A binder for this site must satisfy three kinds of chemistry at once. The surface mixes acidic and basic side chains, offers a few greasy ones between them, and exposes backbone groups that can hydrogen-bond. A purely hydrophobic face would leave the charges unpaired, while a purely polar one would waste the greasy patch. The target is Cytochrome C2 from Alphaproteobacteria, and the binder is a 78-residue minibinder.

Target sequence: MAIDRLDAGNKIFSLGVRYNGVVTTAGIVAEDLKADARGQATQILKTIDKVLSHFGTSKGRLLTASLWVSDIRHRAGVNEAWLEWVDQAALPTRATVEAKLADPAMLVEIQVSAAV

Starting binder sequence: GVELNFTVAPEDFRIMLKAAARAAELKDTPEGDEADIAFRNAVFKVVMKPDLSVEDQKNLILYMREEGAKELARLQAQ

On the target, the acidic residues are D4, D7, E31 and D49, the basic ones R5 and K50, and the greasy ones include I3, L6, L15, V51 and F55. H54 and S53 add polar groups. The binder meets this surface with its second helix, the loop after it and the start of its third helix. All structures, and every gain, loss or neutral result below, are computational estimates, not measurements. The starting binder is the first parent sequence, and a variant replaces it only where stated.

### R40->Y

The mutation is R40->Y, in the binder's second helix, and the binding call is weakened relative to the parent sequence. In the parent, R40 forms a salt bridge with target D4 and a hydrogen bond to target H54. The model gives no reliable placement for Y40. A likely reason is that tyrosine has no positive charge to pair with D4. The parent stays.

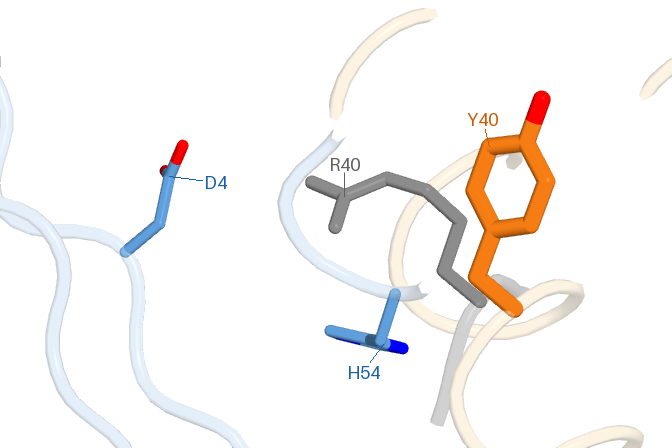
The R40->Y variant near target D4 and H54, with the old side chain in gray, the new one in orange and target residues in blue. Here and below, any dashes link polar atoms that lie close in one sampled model; some don't hold up in repeat predictions, and the text doesn't count them.

### V54->L

If V54->L is made in the binder's third helix, predicted binding to the target stays about where it was. V54 touches target D49, K50 and S53, whereas L54 keeps only D49. Hydrogen bonds from the backbone of binder K49 to K50 and from binder Q57 to S53 also disappear from the model. These losses would suggest a weaker variant, so the contacts don't explain the neutral result. The parent is kept.

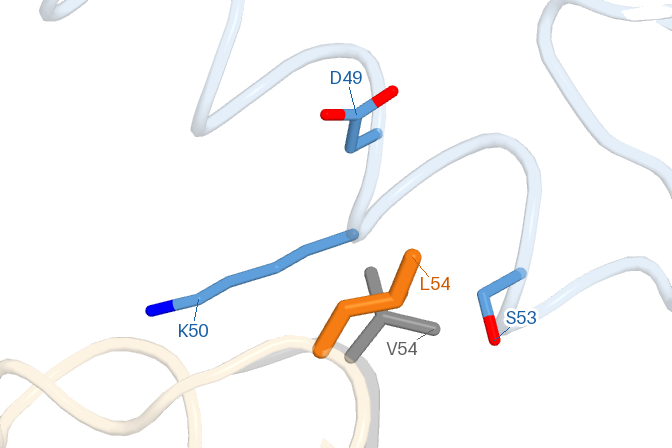
The V54->L variant with target D49, K50 and S53.

### L52->I with Q57->L

If L52->I and Q57->L were made together, binding would probably be compromised. L52, in the loop, offers a backbone hydrogen bond to target K50. Q57, in the third helix, uses its side chain to hydrogen-bond with the backbone of K50 and with S53. Neither replacement is placed with confidence. Leucine cannot hydrogen-bond through its side chain, which may account for part of the loss, but the pair doesn't show which mutation matters more. The parent is unchanged.

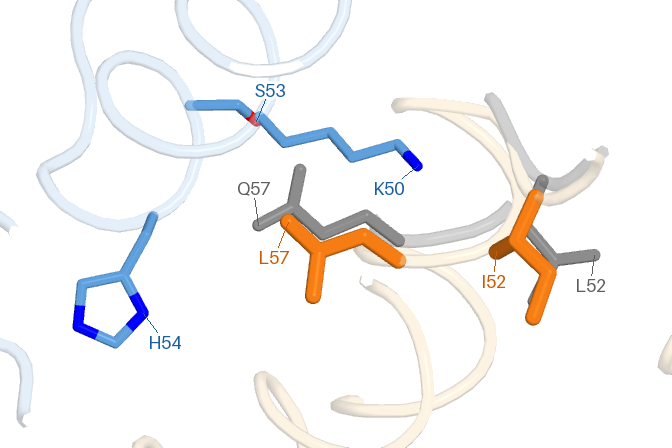
The L52->I and Q57->L variant with target K50, S53 and H54.

### N41->R with M48->N

It is the variant with N41->R and M48->N, both in the second helix, that is assessed here, and its predicted binding is on par with that of the parent sequence. N41 hydrogen-bonds to the backbone of target R5 and D7 and rests against L6; R41 keeps only the bond to R5. Position 48 makes marginal contacts before and after. Nearby, R40 loses its hydrogen bond to H54 but not its salt bridge with D4. Arginine can still hydrogen-bond, which may soften the change. The parent stays.

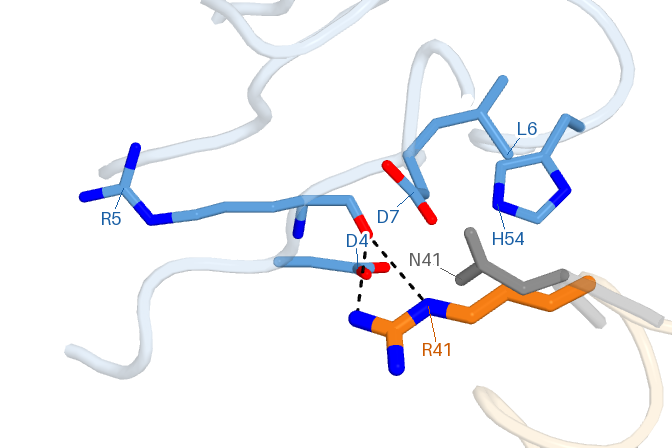
The N41->R variant with target D4, R5, L6, D7 and H54.

### I61->E

The model says I61->E, in the third helix, strengthens the interface with the target. Neither I61 nor E61 has a steady contact there, so the gain does not come from a new direct bond. The one recorded shift places binder R40 near target R18, a pairing of like charges that should not help by itself. The contacts leave this improvement unexplained. E61 is carried forward in a new parent sequence.

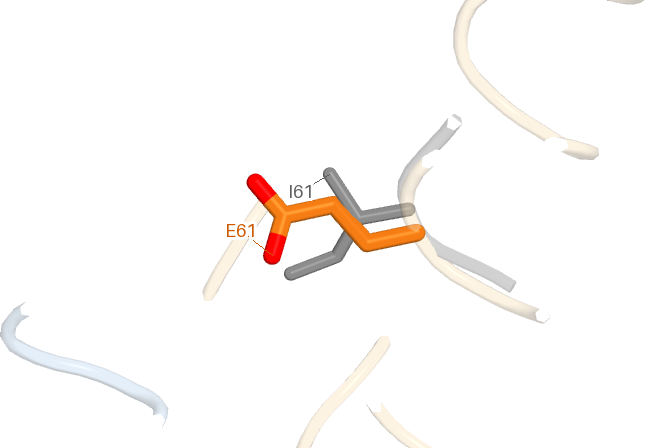
The I61->E variant, with no target residue close enough to be drawn.

### I37->L

If I37->L is introduced in the second helix, the predicted verdict for binding is impairment. I37 sits against target D4. L37 makes only marginal contact with D4, R5 and H54, and neighboring N41 loses its hydrogen bonds to the backbone of R5 and D7 along with its contact with L6. The two side chains are equally greasy, so the difference probably lies in shape: isoleucine branches closer to the backbone. The parent keeps I37.

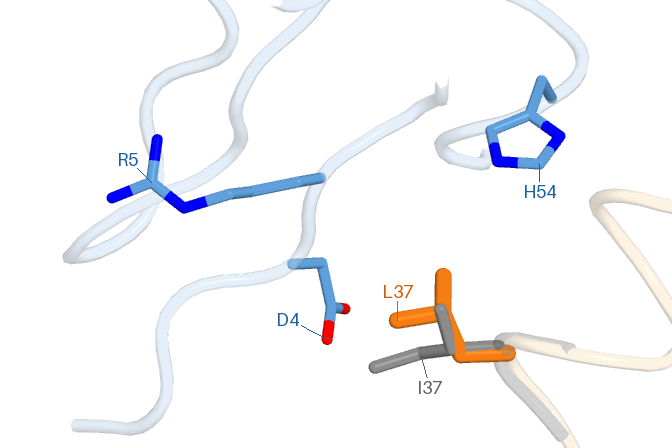
The I37->L variant with target D4, R5 and H54.

### E31->G with D56->N

The mutations are E31->G in the binder's second helix and D56->N in its third, and the binding call is unchanged relative to the parent sequence. None of the four side chains involved has a steady contact with the target. Each mutation removes a negative charge, and away from the interface that probably matters little. Neither is carried forward.

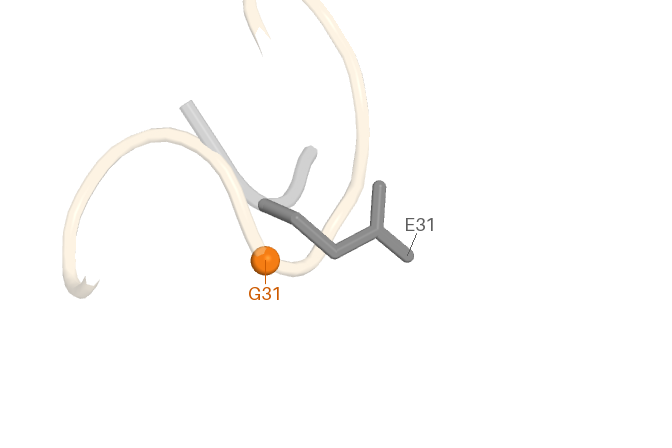
The E31->G site of the variant, with no target residue close enough to be drawn.

### R14->E

If R14->E is made in the binder's first helix, predicted binding to the target stays put. The mutation reverses a charge, yet neither R14 nor E14 steadily touches the target. Distance from the charged target residues is the likely reason that the reversal has little effect. The parent retains R14.

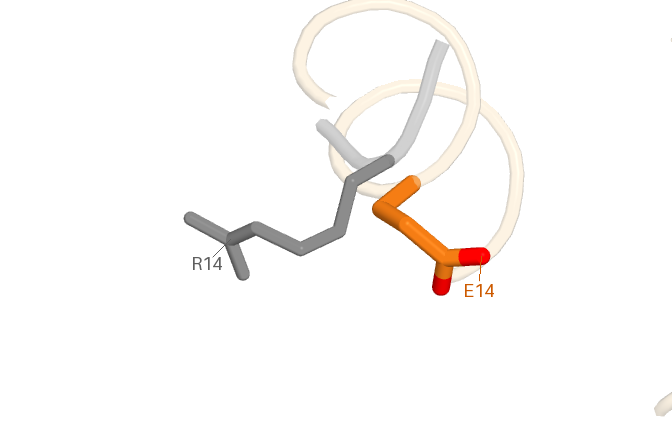
The R14->E variant, with no target residue close enough to be drawn.

### F13->Y with E31->G

If F13->Y in the first helix and E31->G in the second were made together, binding would probably be compromised. Neither original residue touches the target, and neither replacement is modelled reliably. Because E31->G was neutral alongside D56->N, suspicion falls on F13->Y. Its added hydroxyl may disturb a greasy environment within the binder, though this variant cannot prove it. The parent is unchanged.

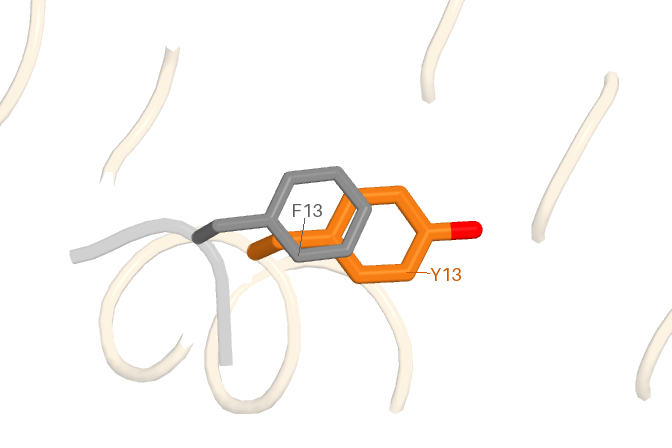
The F13->Y site of the variant, with no target residue close enough to be drawn.

### F44->L

It is the F44->L variant, changed in the second helix, that is assessed here, and its predicted binding is far weaker than that of the parent sequence. F44 reaches more of the target than any neighbor, touching L6, L15, K50, V51 and H54. No dependable position emerges for L44. Leucine is smaller and lacks an aromatic ring, so it probably fills this mostly greasy patch less well. F44 remains in the parent.

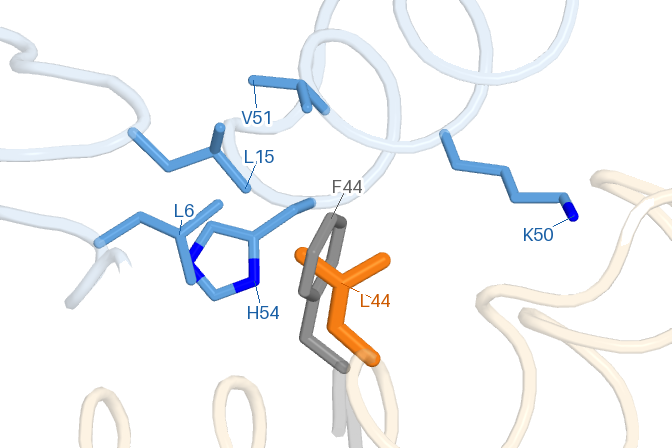
The F44->L variant with target L6, L15, K50, V51 and H54.

### E31->G with P50->L

The model says E31->G and P50->L, both in the second helix, strengthen the interface with the target by a large margin. Neither position has a steady contact before or after. Around them, binder V47 exchanges a backbone hydrogen bond with target K50 for side-chain contact, V54 lets go of K50, and R40 is no longer close to R18. Relief of that like-charge approach may help, but these shifts hardly explain so large a gain. P50->L is never tested alone, so credit stays with the pair. G31 and L50 join E61 in the new parent sequence.

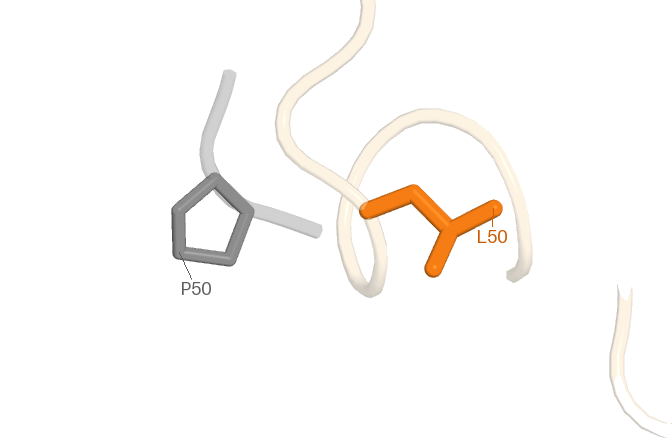
The P50->L site, with the old binder laid onto the new pose and no target residue close enough to be drawn.

### I37->L with M48->K

If I37->L and M48->K are introduced together in the second helix, the predicted verdict for binding is strong impairment. I37 rests against target D4, and M48 has only marginal contacts with E31, T47 and K50. Neither new side chain settles into a trustworthy position. I37->L was also unfavorable alone in the earlier parent, and a lysine at 48 may add repulsion near K50. The variant does not separate these effects, and the parent stays.

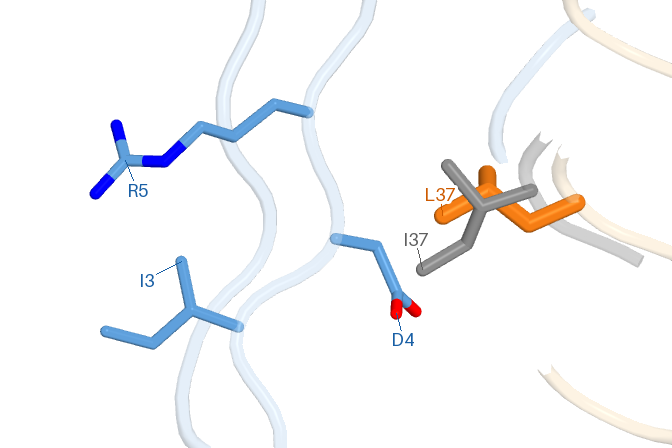
The I37->L site of the variant with target I3, D4 and R5.

### L52->Y with V54->H

The mutations are L52->Y in the loop and V54->H in the third helix, and the binding call is much weakened relative to the parent sequence. Y52 gains contact with target D49 and K50 but gives up the backbone hydrogen bond to K50. H54 of the binder trades contact with D49 and S53 for a hydrogen bond to S53. Meanwhile binder D51 loses its salt bridge with K50, and Q57 its bond to S53. The lost charge pairing may outweigh the new contacts, though neither mutation can be blamed alone. The parent is kept.

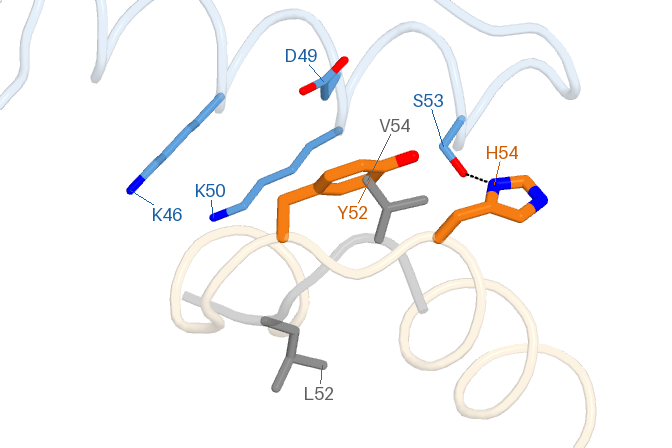
The L52->Y and V54->H variant with target K46, D49, K50 and S53.

### F44->M

If F44->M is made in the second helix, predicted binding to the target goes down. M44 still touches L6, K50, V51 and H54 but no longer reaches L15, and binder Q57 loses its hydrogen bond to S53. Methionine is greasy but not aromatic, so it probably replaces phenylalanine only in part. The parent keeps F44.

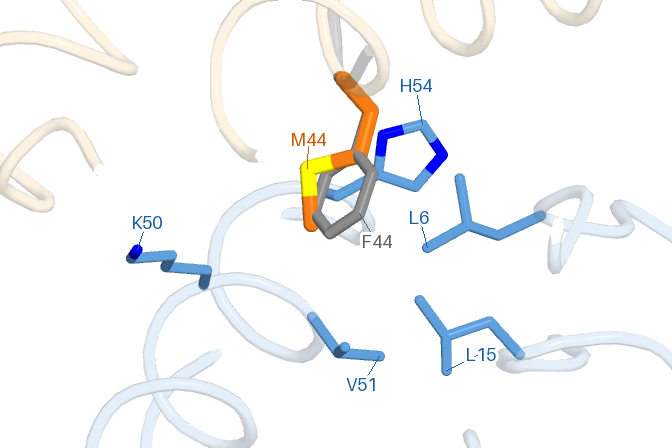
The F44->M variant with target L6, L15, K50, V51 and H54.

### R40->F with D51->E

If R40->F in the second helix and D51->E in the loop were made together, binding would probably be badly compromised. F40 still touches target H54 but cannot form the salt bridge with D4. E51 loses the salt bridge that D51 makes with K50 and ends up near E31 of the target, where like charges repel. Two lost charge pairs offer a plausible reason, with the shares unresolved. The parent is unchanged.

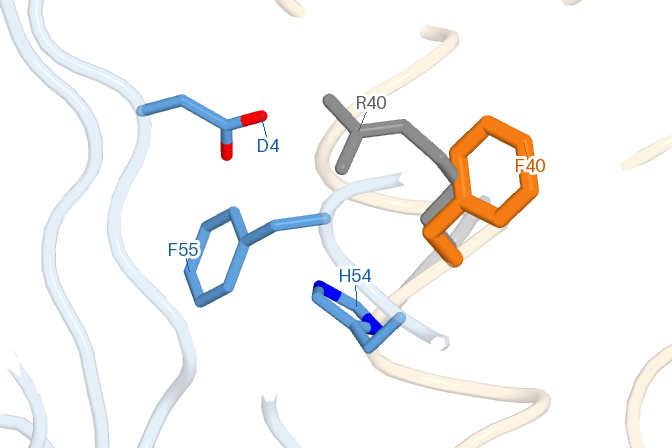
The R40->F site of the variant with target D4, H54 and F55.

### I37->L with F44->Y

It is the variant with I37->L and F44->Y, both in the second helix, that is assessed here, and its predicted binding is far weaker than that of the parent sequence. I37 contacts D4, while F44 covers L6, L15, K50, V51 and H54. Neither replacement has a dependable modelled position. Tyrosine keeps the ring but adds a polar hydroxyl, which may suit the greasy patch poorly; I37->L may contribute too. Neither is carried forward.

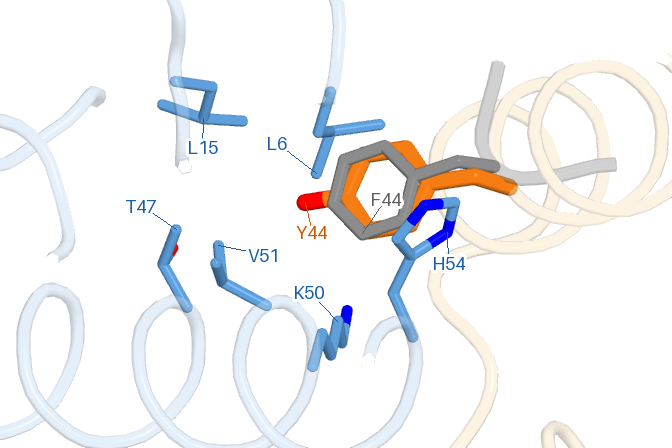
The F44->Y site of the variant with target L6, L15, T47, K50, V51 and H54.

### R40->L

The model says R40->L, in the second helix, weakens the interface with the target. The salt bridge with D4 and the hydrogen bond to H54 both vanish, leaving only a marginal contact between L40 and H54. An uncharged side chain cannot pair with D4, the same limitation that applies to tyrosine and phenylalanine here. The parent retains R40.

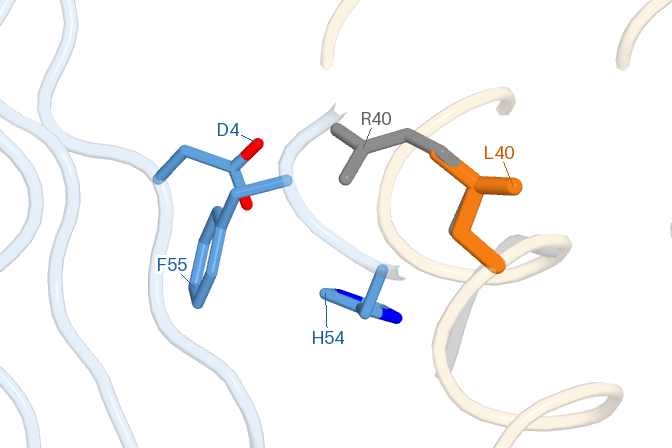
The R40->L variant with target D4, H54 and F55.

### D51->L with L52->V

If D51->L and L52->V are introduced together in the loop, the predicted verdict for binding is severe impairment. D51 forms a salt bridge with target K50, and L52 gives K50 a backbone hydrogen bond. The model places neither replacement with confidence. Leucine at 51 has no negative charge to offer K50, a probable part of the loss, but the contribution of L52->V remains unknown. The parent stays.

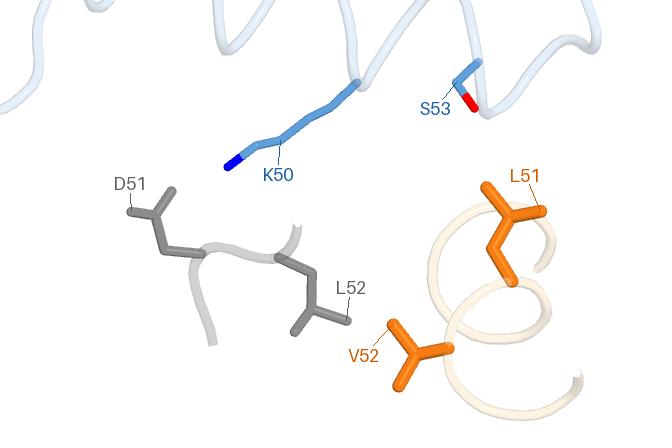
The D51->L and L52->V variant, laid onto the earlier design's pose, with target K50 and S53.

### The final sequence and what the target wants

The best predicted design carries I61->E, E31->G and P50->L, and it is predicted to bind far better than the starting sequence.

Final binder sequence: GVELNFTVAPEDFRIMLKAAARAAELKDTPGGDEADIAFRNAVFKVVMKLDLSVEDQKNLELYMREEGAKELARLQAQ

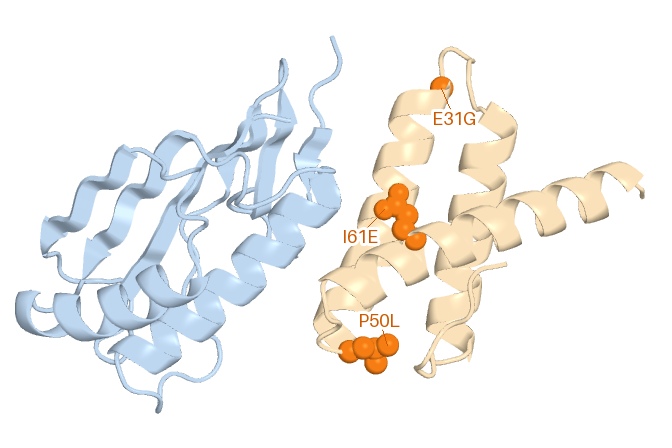
The whole final complex, with the target in pale blue, the binder in pale orange and the side chains that differ from the start as orange spheres.

The predictions favor a binder that pairs charge with charge at the edges and places an aromatic ring on the greasy patch. Position 40 wants a positive charge for target D4: tyrosine and leucine each weaken binding alone, and phenylalanine does so in a pair. Position 44 wants phenylalanine. Leucine and methionine fall short, and tyrosine fails alongside I37->L. Position 37 favors isoleucine over leucine, even though both are greasy.

Around target K50, the safest reading is to keep D51, L52 and Q57, which supply a negative charge, a backbone hydrogen bond and a polar side chain. Every change at these positions was predicted to hurt, but always within a pair, so their individual weights are uncertain. Positions 41 and 54 look more tolerant: N41->R was neutral with M48->N, and V54->L was neutral alone, although V54->H appeared in a much weaker pair.

The gains came from positions without steady target contact, so residues outside the interface also deserve attention. What to avoid is clearer: removing the charge partners of D4 or K50, shrinking the ring at 44, or adding polarity to it. A contact list alone is also an imperfect guide, since it explains neither the neutral V54->L nor the best predicted improvements.